# Fitting a helical minibinder to a TetR-type protein

The surface covered by the binder was a stretch of helices on an HTH tetR-type domain-containing protein, where nonpolar side chains lay among acidic and basic ones. A 64-residue minibinder faced it with two helices. All structures and binding outcomes here were predicted by computation, and none was measured.

Target sequence: MAITTKAALLRVAETQMRSKGYSAFSYADLAAQIGIRKASIHHHFPTKESLGAELIKDYIKRFDATLSSIEEMNTDPLLRLRGFARLFIISANEGLLPLCGALAAEMAALPLSLQGLTRVFFESQLDWLQATLNDGVRQRNWSLDKPVETYAFMLLSSLEGASLIDWTLGRSTDTLAGFDYLLETLVTRS

Starting binder: MTELERLEAKVRRYARLVRIYKALWKRNGGSKNSPDYTLYEFAKWMLRRAKRYLARYLRREAAA

Each candidate carried one or more swaps and was compared with the incumbent, the best design up to that point. Swaps always refer to binder residues.

## 1. E3K, L39M and R52Y

Combining E3K in helix 1 with L39M and R52Y in helix 2 was computed to be strongly unfavorable. Binder E3 had formed a salt bridge with target R138, L39 had rested on target G116 and L117, and R52 had grazed target D64. Lysine could have repelled R138, but the candidate could not be placed reliably, and no single swap could be blamed.

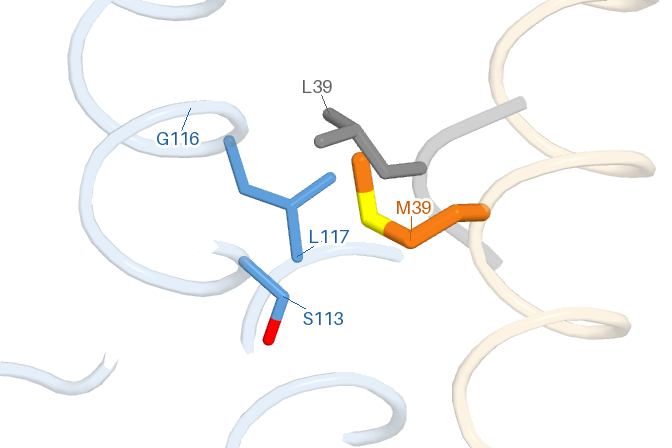
L39M near target S113, G116 and L117, with the old side chain gray, the new one orange and target residues blue. Throughout, dashed lines are the polar contacts of just the one model drawn; the text follows the consensus of the predictions, so the two can differ.

## 2. R49I

The calculation disfavored R49I in helix 2. Arginine had made a salt bridge with target D64 and a hydrogen bond to the backbone of target S124. An isoleucine side chain can supply neither, a plausible reason for the result, although the model gave no dependable structure to inspect.

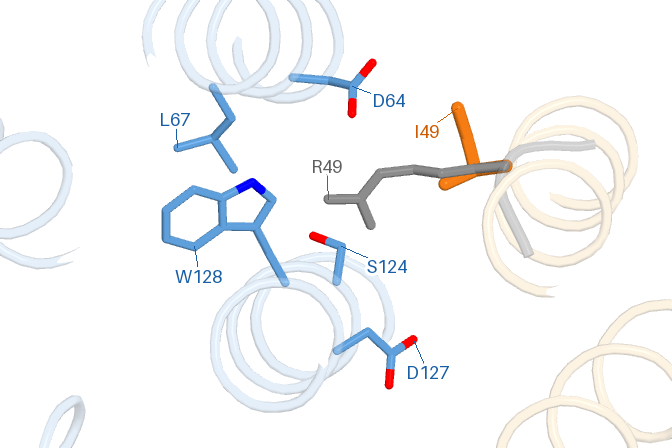
R49I near target D64, S124 and W128.

## 3. R6W

With R6W in helix 1, the design was more likely to bind, by the model, and became the incumbent. Tryptophan preserved arginine's contact and hydrogen bond with target Q130 and also reached target E149. Its broad ring probably covered more surface while still offering a hydrogen bond donor. Elsewhere, binder F42 gained contact with target F121, and binder K10 lost its hydrogen bond to Q130.

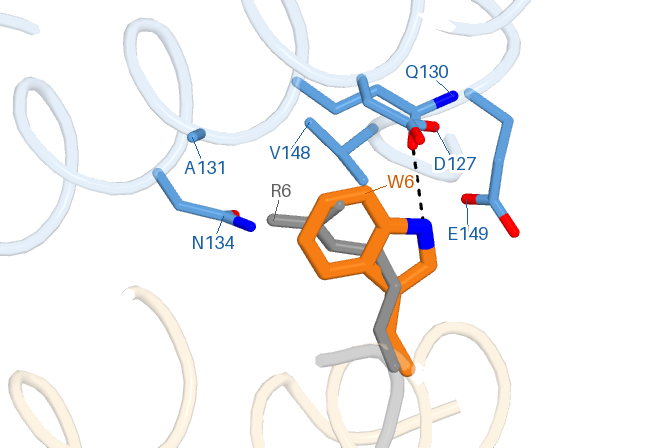
R6W near target Q130 and E149.

## 4. K22R

K22R in helix 1 was computed to be about neutral, so the incumbent stayed. Neither side chain touched the target consistently, and both carried the same charge.

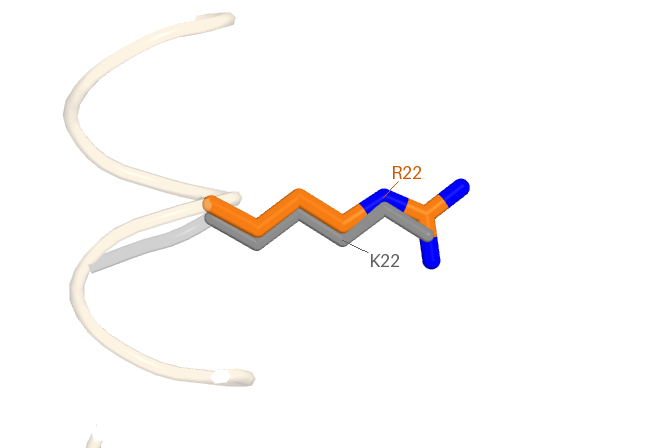
K22R, with no target residue close enough to draw.

## 5. W6Y

W6Y in helix 1 was heavily disfavored by the calculation. Tyrosine hydrogen-bonded to target D127 as well as Q130, but no longer reached E149, and binder F42 lost target F121. The added hydrogen bond apparently did not make up for the smaller ring.

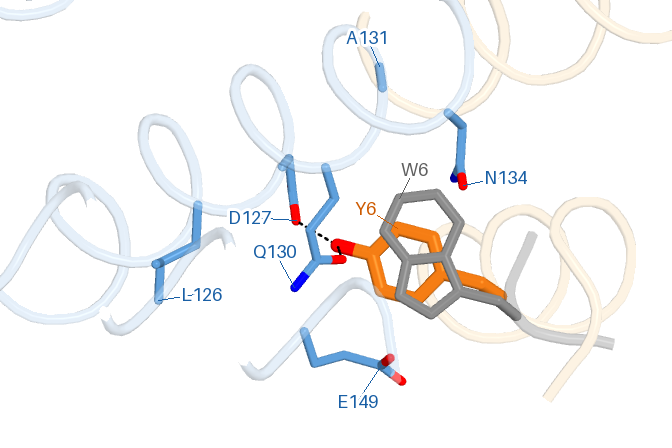
W6Y near target D127, Q130 and E149.

## 6. M46Q

M46Q in helix 2 made binding much less likely, by the model. Methionine had lain against target V120 and S124. Glutamine kept V120, left S124 and hydrogen-bonded to target E123, while binder Y14 lost its own bond to E123. A polar amide probably suited this partly nonpolar patch poorly and may have competed with its neighbor.

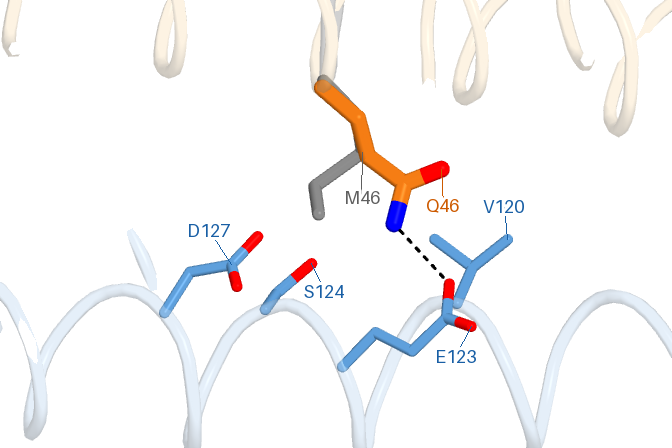
M46Q near target V120, E123 and S124.

## 7. L39I

The calculation strongly disfavored L39I in helix 2. Leucine had covered target G116 and L117, whereas isoleucine touched S113 and L117. Binder Y14 also lost its hydrogen bond to target E123, though some contacts appeared elsewhere. Glycine leaves room for a close approach, and isoleucine, branching nearer the backbone, may have fitted that space less well.

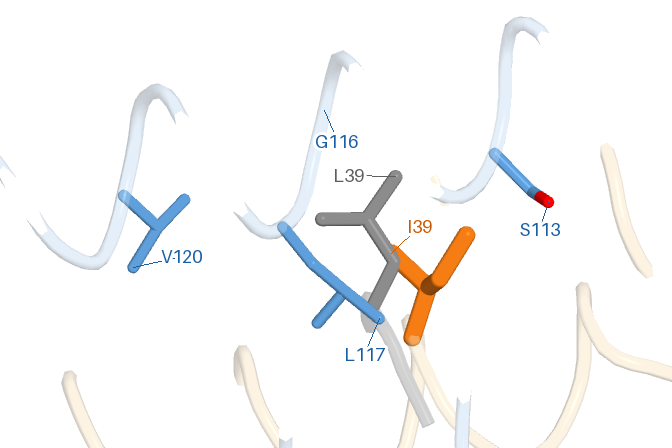
L39I near target S113, G116 and L117.

## 8. R60K

R60K, near the end of helix 2, was computed to be unfavorable. Arginine had formed a salt bridge with target D135 and lain against target R138 despite their like charges. Lysine lost both interactions but remained near R138, so it may have kept the repulsion without the compensation.

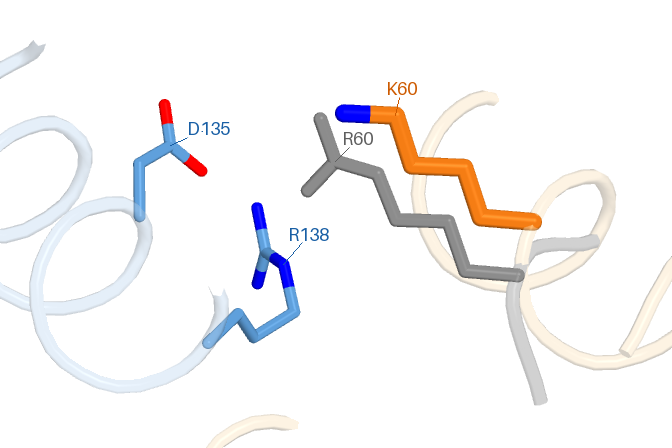
R60K near target D135 and R138.

## 9. D36S, F42W and Y53F

The helix 2 swaps D36S, F42W and Y53F together left the design less likely to bind, by the model. Serine gave up aspartate's marginal contact with target S113. Tryptophan added target K57 and K61 but lost F121, and phenylalanine touched target D127 and W128 in place of A131. Binder P35 lost target E49, S50 and A53, suggesting that this end of the helix had shifted, though the responsible swap was unclear.

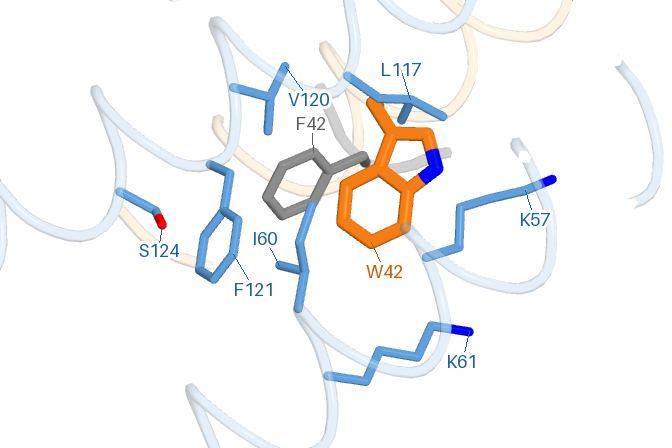
F42W near target K57, I60, K61 and F121.

## 10. Y53W

Y53W in helix 2 was computed to be highly favorable and gave a new incumbent. Tyrosine had touched only target A131 in the previous incumbent, whereas tryptophan spanned D127, W128 and A131. Binder W6 also gained contact with A131. The larger ring probably filled this patch more completely, and because the swap came alone, the gain could be assigned to it.

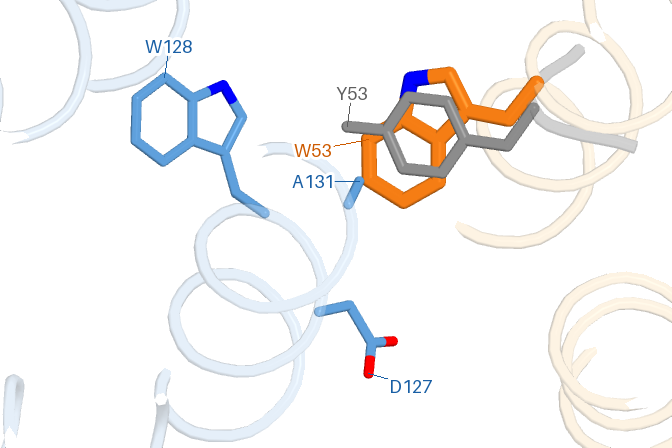
Y53W near target D127, W128 and A131.

## 11. K10H, Y14R and W45R

K10H and Y14R in helix 1, with W45R in helix 2, were strongly disfavored by the calculation. Binder K10 had formed a salt bridge with target D127, Y14 had hydrogen-bonded to target E123 and D127, and W45 had rested against target D64. Arginines might seem suited to these acids, but two aromatic rings were removed, and histidine is usually uncharged. No trustworthy arrangement emerged, leaving the cause unresolved.

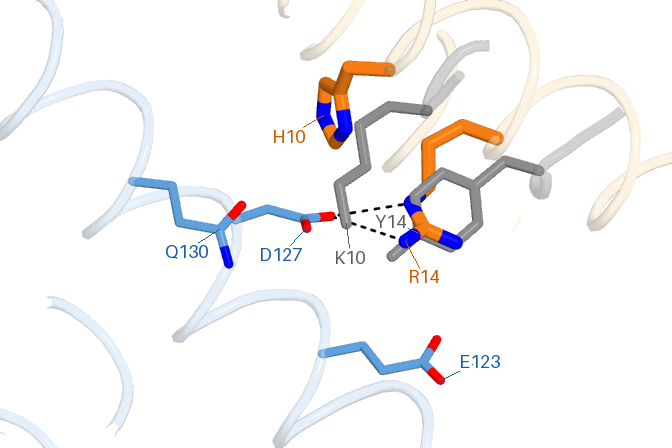
Y14R and K10H near target E123, D127 and Q130.

## 12. E3I, W6H and F42I

A candidate with E3I and W6H in helix 1 and F42I in helix 2 was far less likely to bind, by the model. Position 3 kept target N134 but lost its salt bridge with R138. Histidine held target Q130 but gave up D127 and A131. At position 42, isoleucine kept target L117 and gained K57 while losing I60, V120 and F121. These losses may have added up, but could not be weighed separately.

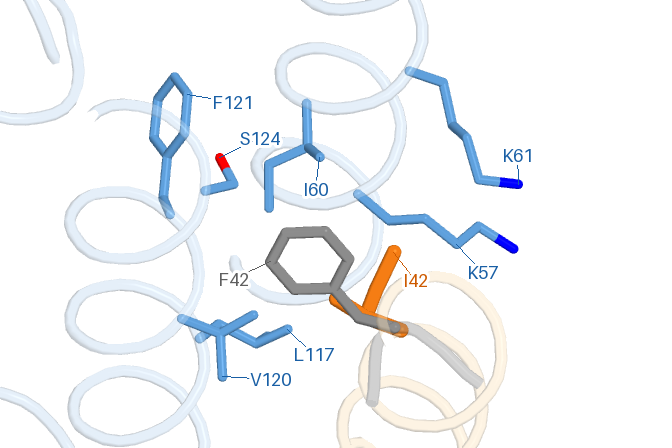
F42I near target K57, I60, L117, V120 and F121.

## 13. Y14W, F42T and M46F

The calculation favored Y14W in helix 1 combined with F42T and M46F in helix 2, and all three entered the incumbent. W14 kept tyrosine's hydrogen bond to target D127, lost the one to E123, and lay against V120 and E123. T42 retained target I60 and L117 but released V120 and F121. F46 added target I60 and D64 to methionine's V120 and S124.

Positions 42 and 46 lie one helical turn apart, so shrinking one may have made room for enlarging the other. That reading applied to the combination, since none of these swaps was tested alone.

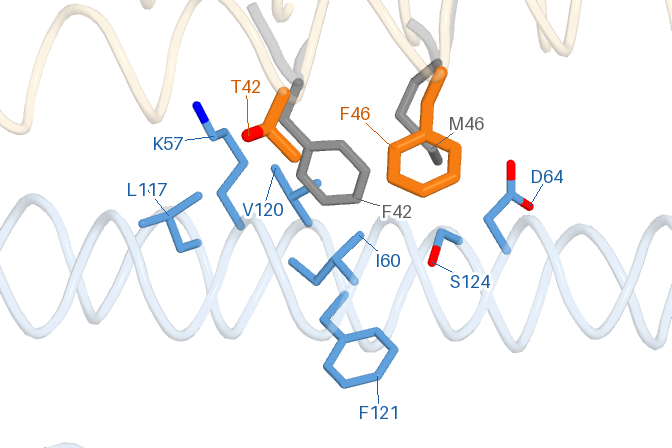
F42T and M46F near target I60, D64, L117, V120 and S124.

## 14. E41Q

E41Q in helix 2 left the computed outcome essentially unchanged and was not kept. Glutamate's salt bridge with target K57 disappeared, and glutamine found no lasting partner. The pair probably contributed little, as is common for salt bridges exposed to water.

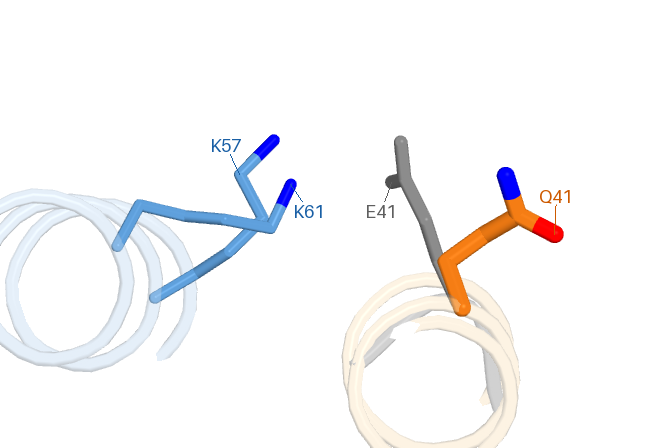
E41Q near target K57 and K61.

## 15. R13K, R49H and R60A

Taken together, R13K in helix 1 and R49H and R60A in helix 2 were computed to be unfavorable. K13 preserved the salt bridge with target E123 and added one with D127. H49, however, only brushed target D64, losing arginine's salt bridge and its bond to the S124 backbone, while A60 left target R138. The result agreed with the earlier single swaps at 49 and 60 without isolating either.

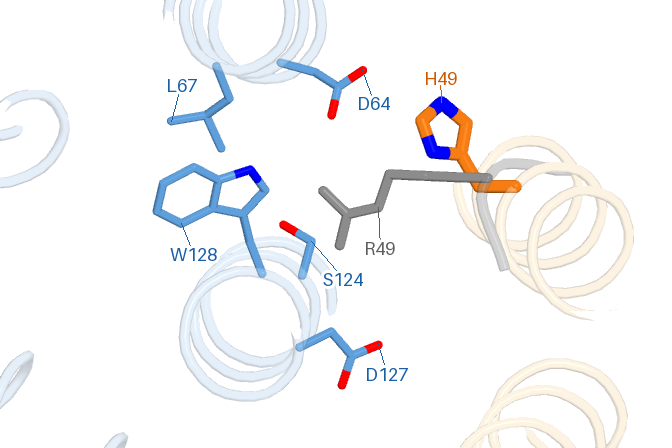
R49H near target D64 and S124.

## 16. F46K

By the model, F46K in helix 2 lowered the likelihood of binding. Lysine made a salt bridge with target D64 and a hydrogen bond to S124, but abandoned phenylalanine's contacts with I60 and V120. As with glutamine here, new polar bonds seemed a poor exchange for a nonpolar side chain.

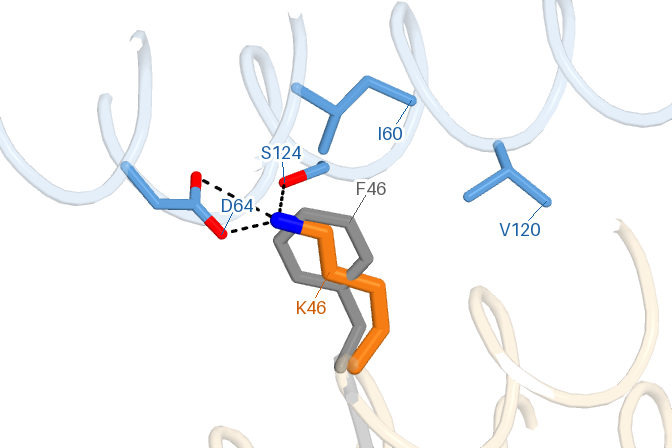
F46K near target I60, D64, V120 and S124.

## 17. K10R, R49Y and W53Q

K10R in helix 1, with R49Y and W53Q in helix 2, was disfavored by the calculation. R10 still touched target D127 but lacked lysine's salt bridge and its hydrogen bond to Q130. Y49 exchanged arginine's bonds with target D64 and S124 for a glancing contact with E71. Q53 vacated the patch formed by target D127, W128 and A131. Any of these losses could have contributed.

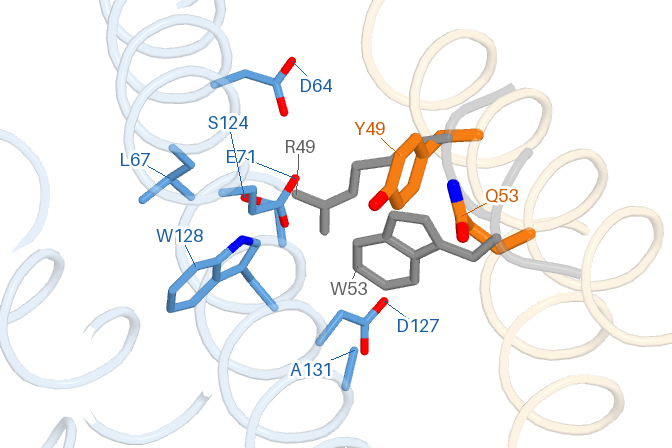
R49Y and W53Q near target D64, E71, S124, W128 and A131.

## What the target asked of a binder

The best design was candidate 13, which carried R6W, Y14W, F42T, M46F and Y53W. It was much more likely to bind than the starting design, by the model, and its interface was predicted with confidence.

Final binder: MTELEWLEAKVRRWARLVRIYKALWKRNGGSKNSPDYTLYETAKWFLRRAKRWLARYLRREAAA

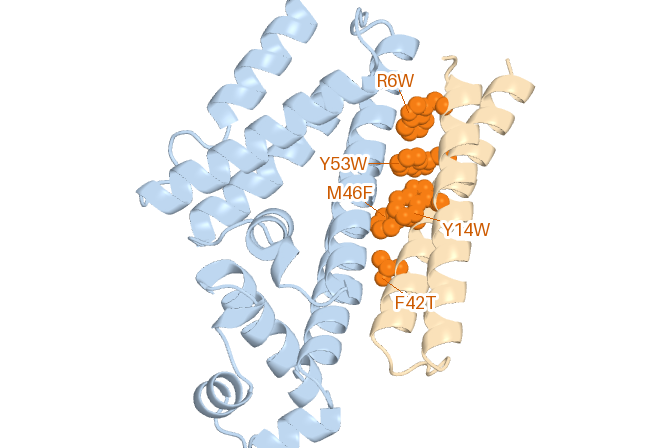
The final complex, with the target pale blue, the binder pale orange and the side chains that differ from the start as orange spheres.

The predictions favored broad rings at binder positions 6 and 53: tryptophan against target Q130, and tryptophan across target D127, W128 and A131. They favored leucine at 39 over target G116 and L117, and a nonpolar side chain at 46 against target V120 and S124. F46, which also reached target I60, was supported only in combination with W14 and the small T42.

Among charged residues, the predictions favored arginine at 49, linking target D64 to the S124 backbone, and arginine over lysine at 60, beside target R138. Binder E3, K10 and R13 formed salt bridges with target R138, D127 and E123, respectively, but were never tested singly. Positions 22 and 41 tolerated conservative swaps.

The calculations argued against a smaller ring at 6, isoleucine at 39, polar or charged side chains at 46, and giving up arginine at 49. At both 6 and 46, an extra polar bond did not rescue a swap that surrendered close contact with the target.